# Shaping a minibinder for a MarR-type protein

The target is an HTH MarR-type domain-containing protein from Betaproteobacteria: MKRDFTQRFGFLVKSVGKLYSEEFDRLARERIGLTSAQCRLLGALAMHDEDEPLSQAELAQRLDLTPMAVAGLCNRMAAAGWIRREPSATDRRVNRIHLQPSAEKALDAALSISDGLNARVMSVLSQPERAQLLVLLNKVRGSLIDITSGDAQKP

The starting design is a helical minibinder of 94 residues: MSRFARRFFRRRLREFLEQARKAKSSEEVMDLGELMFSAIQILRAAAKSNPKGYKAFFDEFEEIIDDLSERFDDPDTQEFLSFLKELVEKGKSS

Predicted starting complex, target first:
Amino acid sequence: MKRDFTQRFGFLVKSVGKLYSEEFDRLARERIGLTSAQCRLLGALAMHDEDEPLSQAELAQRLDLTPMAVAGLCNRMAAAGWIRREPSATDRRVNRIHLQPSAEKALDAALSISDGLNARVMSVLSQPERAQLLVLLNKVRGSLIDITSGDAQKP
Amino acid sequence: MSRFARRFFRRRLREFLEQARKAKSSEEVMDLGELMFSAIQILRAAAKSNPKGYKAFFDEFEEIIDDLSERFDDPDTQEFLSFLKELVEKGKSS
Repeated sequence: MKRDFTQRFGFLVKSVGKLYSEEFDRLARERIGLTSAQCRLLGALAMHDEDEPLSQAELAQRLDLTPMAVAGLCNRMAAAGWIRREPSATDRRVNRIHLQPSAEKALDAALSISDGLNARVMSVLSQPERAQLLVLLNKVRGSLIDITSGDAQKP
Repeated sequence: MSRFARRFFRRRLREFLEQARKAKSSEEVMDLGELMFSAIQILRAAAKSNPKGYKAFFDEFEEIIDDLSERFDDPDTQEFLSFLKELVEKGKSS
């Protein structure tokens, strides 16, 4: 009898995450002309304190991209008018990255896409089931954060 | 706090408050709660290094949650609202 890995927790988490991300990417490209990486970059800048520099190296780490890939992404996004960059006065290796007004509209659209997608994806669940899923996923996420930051389960 | 974050949360909270005032069924409250969950998690992430700077937004979420809890008493709704309130309380502490 072949083992069925499709019911294992790790497979389900990866599969759900991948399918969700792929559909978000499709909608974001179709409706606002951005990729998920571009939306994630704009989101990181939007919630960052405007008075603190956010370097391209910090962006690379948050986005899980190489510094060269982030530099190219930032160049294209600045040329397209989504962001503006300025060098740090105290460290030439650091750029302050600022959102342009067009980026605020794009972020609002991305959040609307996310809200609509979440409703569609969870429509197969009852409302109590949707609430319980969020509670349980939050608990599991918290456990994973603890494990990966502290090795809480070392034998 | 960034200008975008202040504008975003102010707008979202205004929308949530309006929906909470108009809510007539537990179904509407549970749908609203799902949207508030997403916004609360964004707020918690944004406030990570400066929770006191974002305290007013956490207080506003708490006020909405408390109002809904007083008006809708079914067990599933109460449990979900209690979970959301716990998230807000965690976000307010440094």

The site has two mostly helical patches. The binder's first helix lies against the target's Ala46, Met47, Leu107 and Leu111, beside acidic Glu104 and Asp108. Its second and fourth helices meet the target's stretch from Gln127 to Asn138.

None of these binders has been made or tested, so all structures and outcomes are computed. A script picks the mutations, and each step is compared with the current lead, the best design so far.

## 1. Positions 4, 5 and 83

Does putting asparagine in place of the binder's Phe4 and Ala5, and lysine in place of Phe83, raise binding? It doesn't; predicted binding falls sharply.

Phe4 rests on the target's Ala46, Met47, Glu104 and Leu107, Ala5 grazes the same patch, and Phe83 meets the target's Val135 and Asn138. The variant has no reliable placement, plausibly because polar groups replace nonpolar rings at both patches.

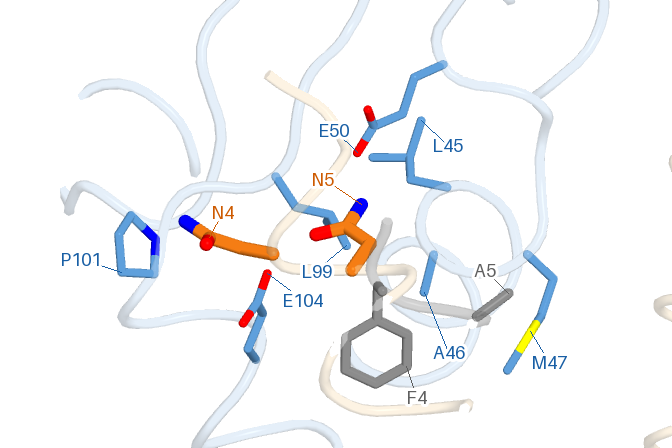
Asparagines at binder positions 4 and 5, overlaid on the earlier pose near target Ala46, Met47 and Glu104, with old side chains gray, new ones orange and target residues blue. In every panel, a dashed line is a polar contact in that particular model; some don't hold up in repeat predictions, and the text doesn't count them.

## 2. Positions 4 and 7

Would you expect methionine in place of the binder's Phe4 and isoleucine in place of Arg7 to destabilise the complex? Yes, it is predicted to be much less stable.

No convincing complex emerges. Methionine is hydrophobic but lacks a flat ring, and isoleucine cannot keep Arg7's salt bridge to the target's Glu104. Either loss could matter.

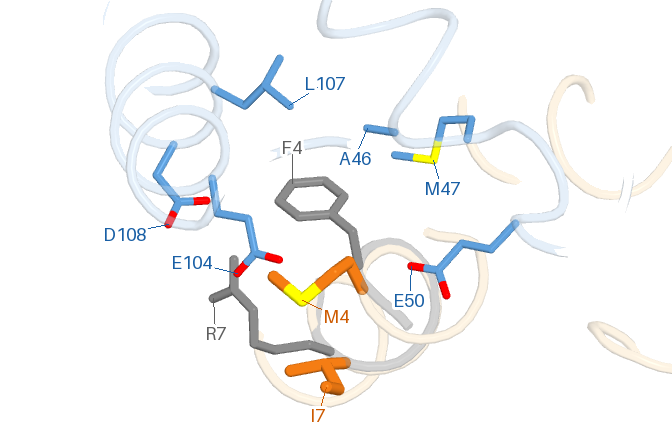
Binder Met4 and Ile7, overlaid on the earlier pose near target Met47, Glu104 and Asp108.

## 3. Positions 4 and 27

What would you expect from tyrosine in place of the binder's Phe4 and aspartate in place of Glu27? Expect stronger predicted binding; this becomes the current lead.

Tyrosine keeps the ring's packing, and its hydroxyl adds a hydrogen bond to the target's Asp108. Asp27 holds the target's Gln127 as glutamate did, while the binder's Ser2 slips off the target's Glu50. The new bond is the likeliest benefit, though neither mutation is tried alone.

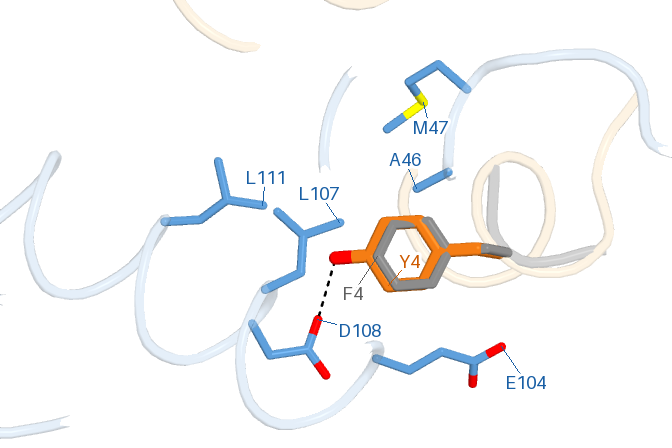
Tyrosine in place of binder Phe4, with target Ala46, Met47, Leu107 and Asp108.

## 4. Positions 35 and 41

Do tyrosine in place of the binder's Leu35 and glutamate in place of Gln41 raise binding? They don't; predicted binding drops steeply.

Tyr35 lies against the target's Asp115, as leucine did. Glu41 trades a hydrogen bond to the target's Asn138 for a salt bridge to its Arg141, but the binder's Arg44 now sits near that arginine too. Repulsion between them may offset the new pairing.

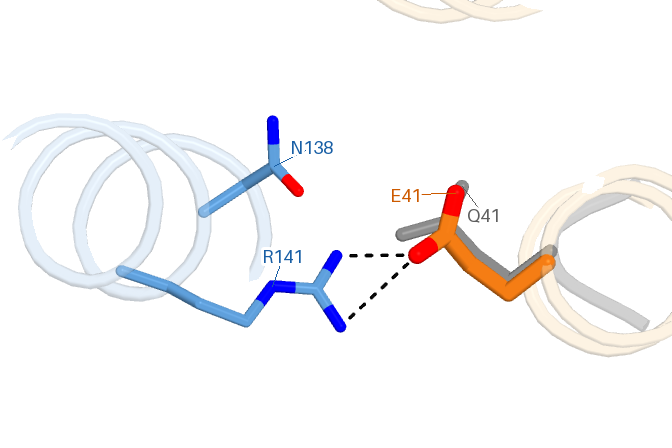
Glutamate in place of binder Gln41, with target Asn138 and Arg141.

## 5. Positions 3, 9, 44 and 87

Would lysine in place of the binder's Arg3, isoleucine in place of Phe9, tyrosine in place of Arg44 and phenylalanine in place of Leu87 destabilise the complex? Yes, severely, by prediction.

The variant finds no dependable pose. These residues had at most glancing contact with the target, so the interface doesn't explain why; the binder's own packing may be disturbed.

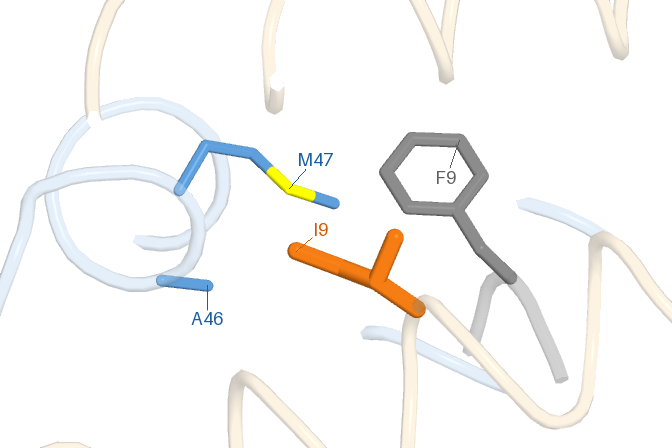
Isoleucine in place of binder Phe9, overlaid on the earlier pose with target Ala46 and Met47.

## 6. Positions 30 and 79

What happens with alanine in place of the binder's Met30 and tyrosine in place of Glu79? Expect much weaker binding.

Ala30 still touches the target's Gln127. Tyr79, whose predecessor only brushed the target's Gln132, reaches its Val135, and the binder's Tyr54 meets the target's Asp49. However, the binder's Asp27 loses its backbone hydrogen bond with Gln127. Alanine may fill too little space, but the contacts hardly explain so large a drop.

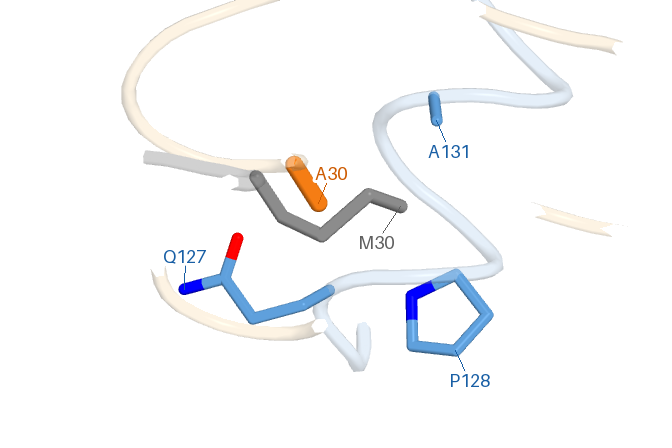
Alanine in place of binder Met30, with target Gln127, Pro128 and Ala131.

## 7. Positions 4, 27, 37 and 80

Does binding rise with serine in place of the binder's Tyr4, glutamate in place of Asp27, and alanine in place of Phe37 and Phe80? No, it is predicted to fall a long way.

Position 27 merely reverts, but three rings vanish: Tyr4 from the target's Met47 patch, Phe37 from its Leu134, and Phe80 from its Ala131 and Leu134. Small side chains probably cannot cover these surfaces, and the binder's placement becomes uncertain.

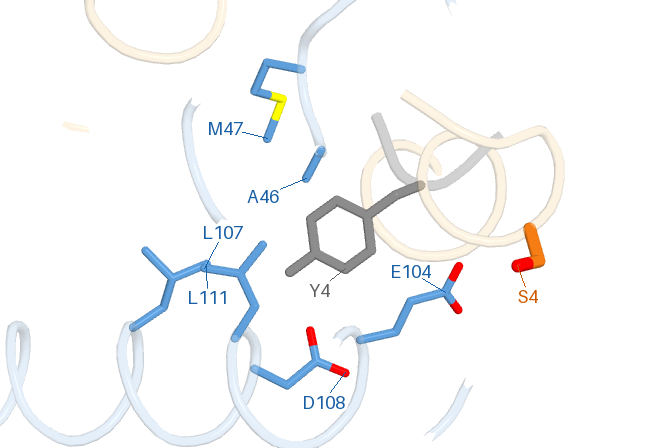
Serine in place of binder Tyr4, overlaid on the earlier pose near target Met47, Leu107 and Asp108.

## 8. Positions 4, 27, 50 and 83

Would you expect glutamine in place of the binder's Tyr4, glutamate in place of Asp27, aspartate in place of Asn50 and leucine in place of Phe83 to destabilise the complex? Yes, the predicted loss is large.

No trustworthy pose remains. Both patches lose a ring, and the binder's Asp50 may be repelled by the target's Asp49, which asparagine only skimmed.

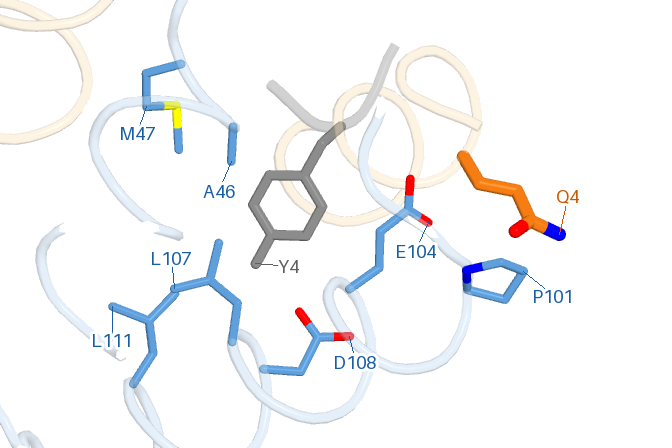
Glutamine in place of binder Tyr4, overlaid on the earlier pose near target Met47, Leu107 and Asp108.

## 9. Positions 11 and 37

What would you expect from glutamate in place of the binder's Arg11 and tyrosine in place of Phe37? Expect far weaker binding, with no clear pose.

Arg11 forms a salt bridge with the target's Asp108, so glutamate would put like charges together. That seems more disruptive than adding a hydroxyl to the ring on the target's Leu134, though this step cannot separate them.

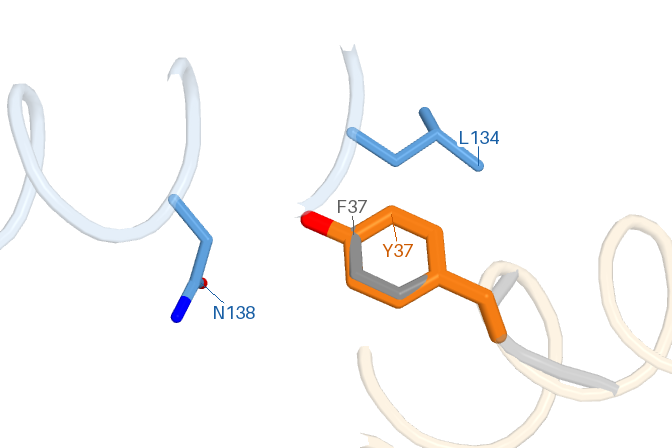
Tyrosine in place of binder Phe37, overlaid on the earlier pose near target Leu134 and Asn138.

## 10. Positions 7, 34 and 42

Does tyrosine in place of each of the binder's Arg7, Glu34 and Ile42 raise binding? It doesn't; modelled binding is far lower.

In the current lead, Arg7 pairs with the target's Glu104 and Asp108, Glu34 with its Arg130, and Ile42 fits against its Met47. Tyrosine cannot supply those charges and may crowd Met47. The variant has no well-defined docking position.

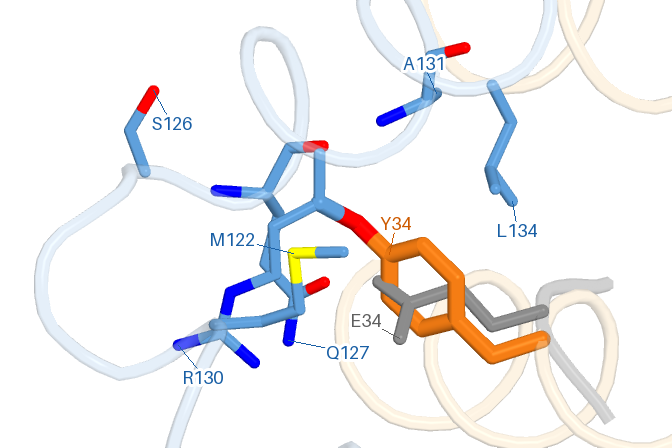
Tyrosine in place of binder Glu34, with target Gln127, Arg130 and Leu134.

## 11. Positions 3, 4, 37 and 76

Would glutamate in place of the binder's Arg3 and Asp76, arginine in place of Tyr4 and histidine in place of Phe37 destabilise the complex? Yes, it is predicted to be greatly destabilised.

Arg3 only grazed the target's Glu50, and Asp76 touched its Pro128. The likelier trouble is a charge on the target's Met47 and Leu107, plus a smaller, more polar ring on its Leu134. No credible pose is available to check.

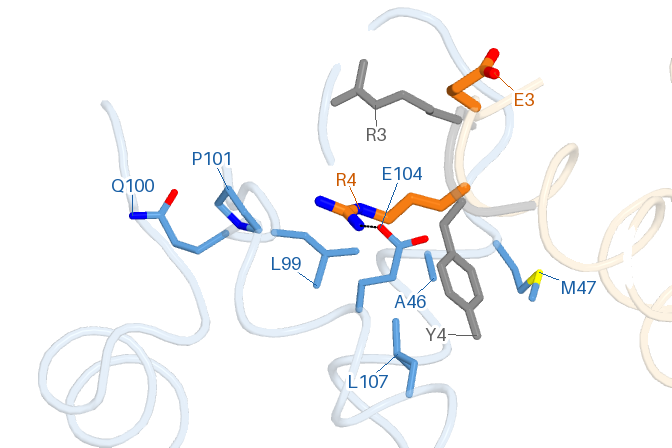
Binder Arg4 and Glu3, with target Ala46, Met47, Glu104 and Leu107.

## 12. Positions 31, 35 and 37

What happens with alanine in place of the binder's Asp31, lysine in place of Leu35 and tyrosine in place of Phe37? Expect stronger binding; these mutations carry forward.

Tyr37 stays on the target's Leu134 and adds a hydrogen bond to its Asn138, which points to Glu11 as the problem in step 9. Ala31 bonds to the target's Gln127 through backbone, while Lys35 leaves the target's Asp115.

Elsewhere, the binder's Tyr54 bonds to the backbone of the target's Met47. Its Met30 takes over from Asp76 on the target's Pro128, and its Asp27 loses the bond to Gln127. No single mutation can claim the gain.

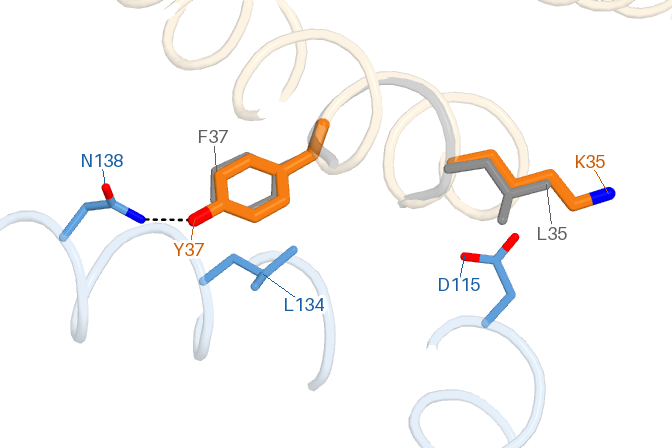
Binder Tyr37 and Lys35, with target Asp115, Leu134 and Asn138.

## 13. Positions 5 and 83

Do glutamine in place of the binder's Ala5 and tyrosine in place of Phe83 raise binding? They don't; predicted binding is much weaker.

Gln5 gains packing and a hydrogen bond at the target's Met47, but the binder's Phe8 loses its contact there. Phe83 touched the target's Leu134, Val135 and Asn138, whereas tyrosine keeps only Val135. The binder's Met30 yields the target's Pro128 to Asp76, and its Ala31 loses the Gln127 bond. Lost packing apparently outweighs the additions.

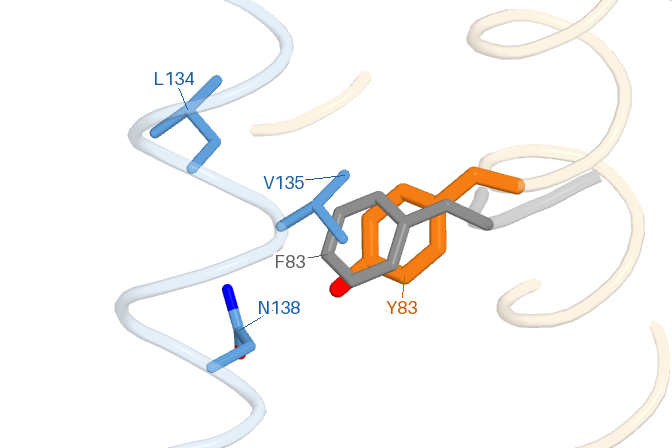
Tyrosine in place of binder Phe83, with target Leu134, Val135 and Asn138.

## 14. Positions 25, 30, 49 and 57

Would you expect threonine in place of the binder's Ser25, leucine in place of Met30, aspartate in place of Ser49 and valine in place of Phe57 to destabilise the complex? No, it is predicted to be stabilised, and this becomes the current lead.

The binder's Asp49 turns a faint contact with the target's Arg62 into a salt bridge, a plausible contributor. Leu30 preserves packing on the target's Gln127 and Pro128, while positions 25 and 57 remain off the interface. The binder's Phe80 also reaches the target's Val135, although its Arg12 loses a salt bridge to the target's Asp115.

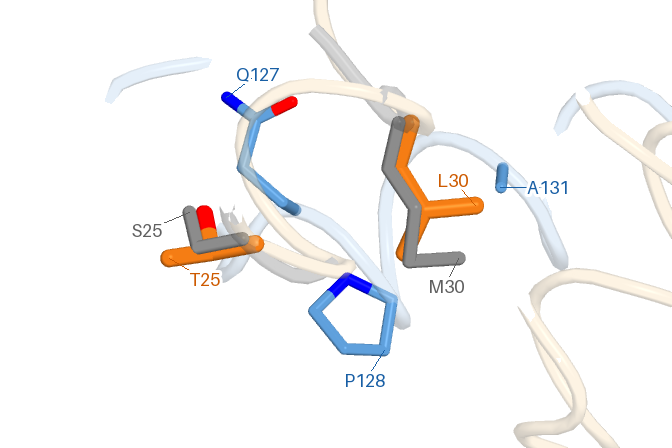
Binder Leu30 and Thr25, with target Gln127, Pro128 and Ala131.

## 15. Positions 7 and 80

What would you expect from asparagine in place of the binder's Arg7 and valine in place of Phe80? Expect considerably weaker binding.

Asn7 loses the salt bridges to the target's Glu104 and Asp108, though the binder's Arg11 picks up the latter. Phe80 spanned the target's Ala131, Leu134 and Val135; valine reaches only Ala131. Both replacements look too short.

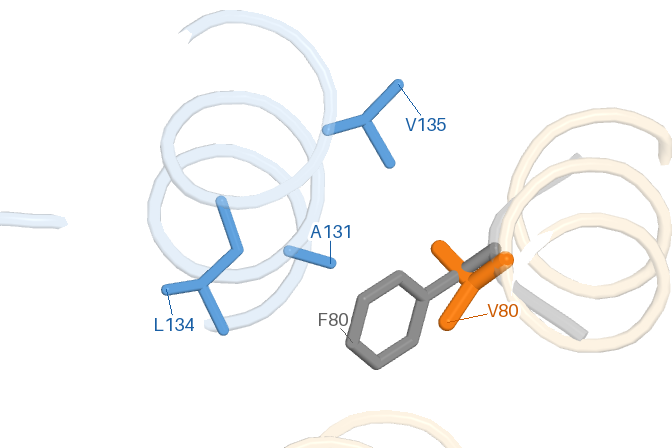
Valine in place of binder Phe80, with target Ala131, Leu134 and Val135.

## What this target wants

The best design combines steps 3, 12 and 14, and has a confidently modelled interface and far better predicted binding than the start: MSRYARRFFRRRLREFLEQARKAKTSDEVLALGEKMYSAIQILRAAAKDNPKGYKAVFDEFEEIIDDLSERFDDPDTQEFLSFLKELVEKGKSS

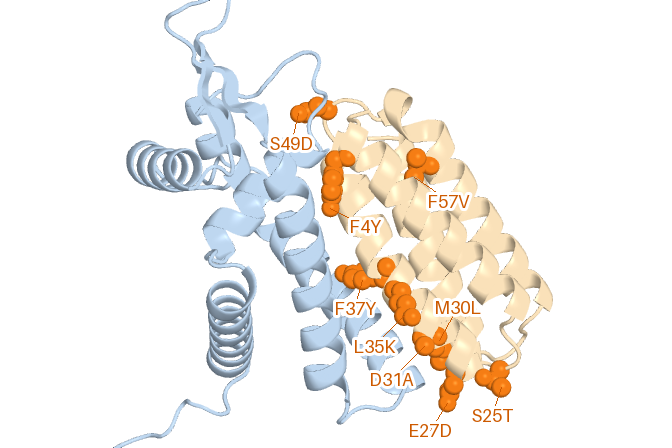
The final complex, with the target pale blue, the binder pale orange and side chains that differ from the start as orange spheres.

The predictions favor aromatic rings on both patches. Tyrosine suits binder positions 4 and 37, where the ring covers nonpolar surface and the hydroxyl reaches the target's Asp108 or Asn138. Phenylalanine suits positions 80 and 83, along the target's Ala131 to Asn138. The binder's Phe8 and Ile42 cover the target's Met47, and a medium hydrophobic side chain at 30 fits the target's Gln127 and Pro128.

They also favor complementary charges: arginine at binder position 7 for the target's Glu104 and Asp108, and aspartate at 49 for its Arg62. Although no mutation is tried alone, the predictions argue against shrinking the rings, placing like charges together, or gaining a polar contact at the cost of packing.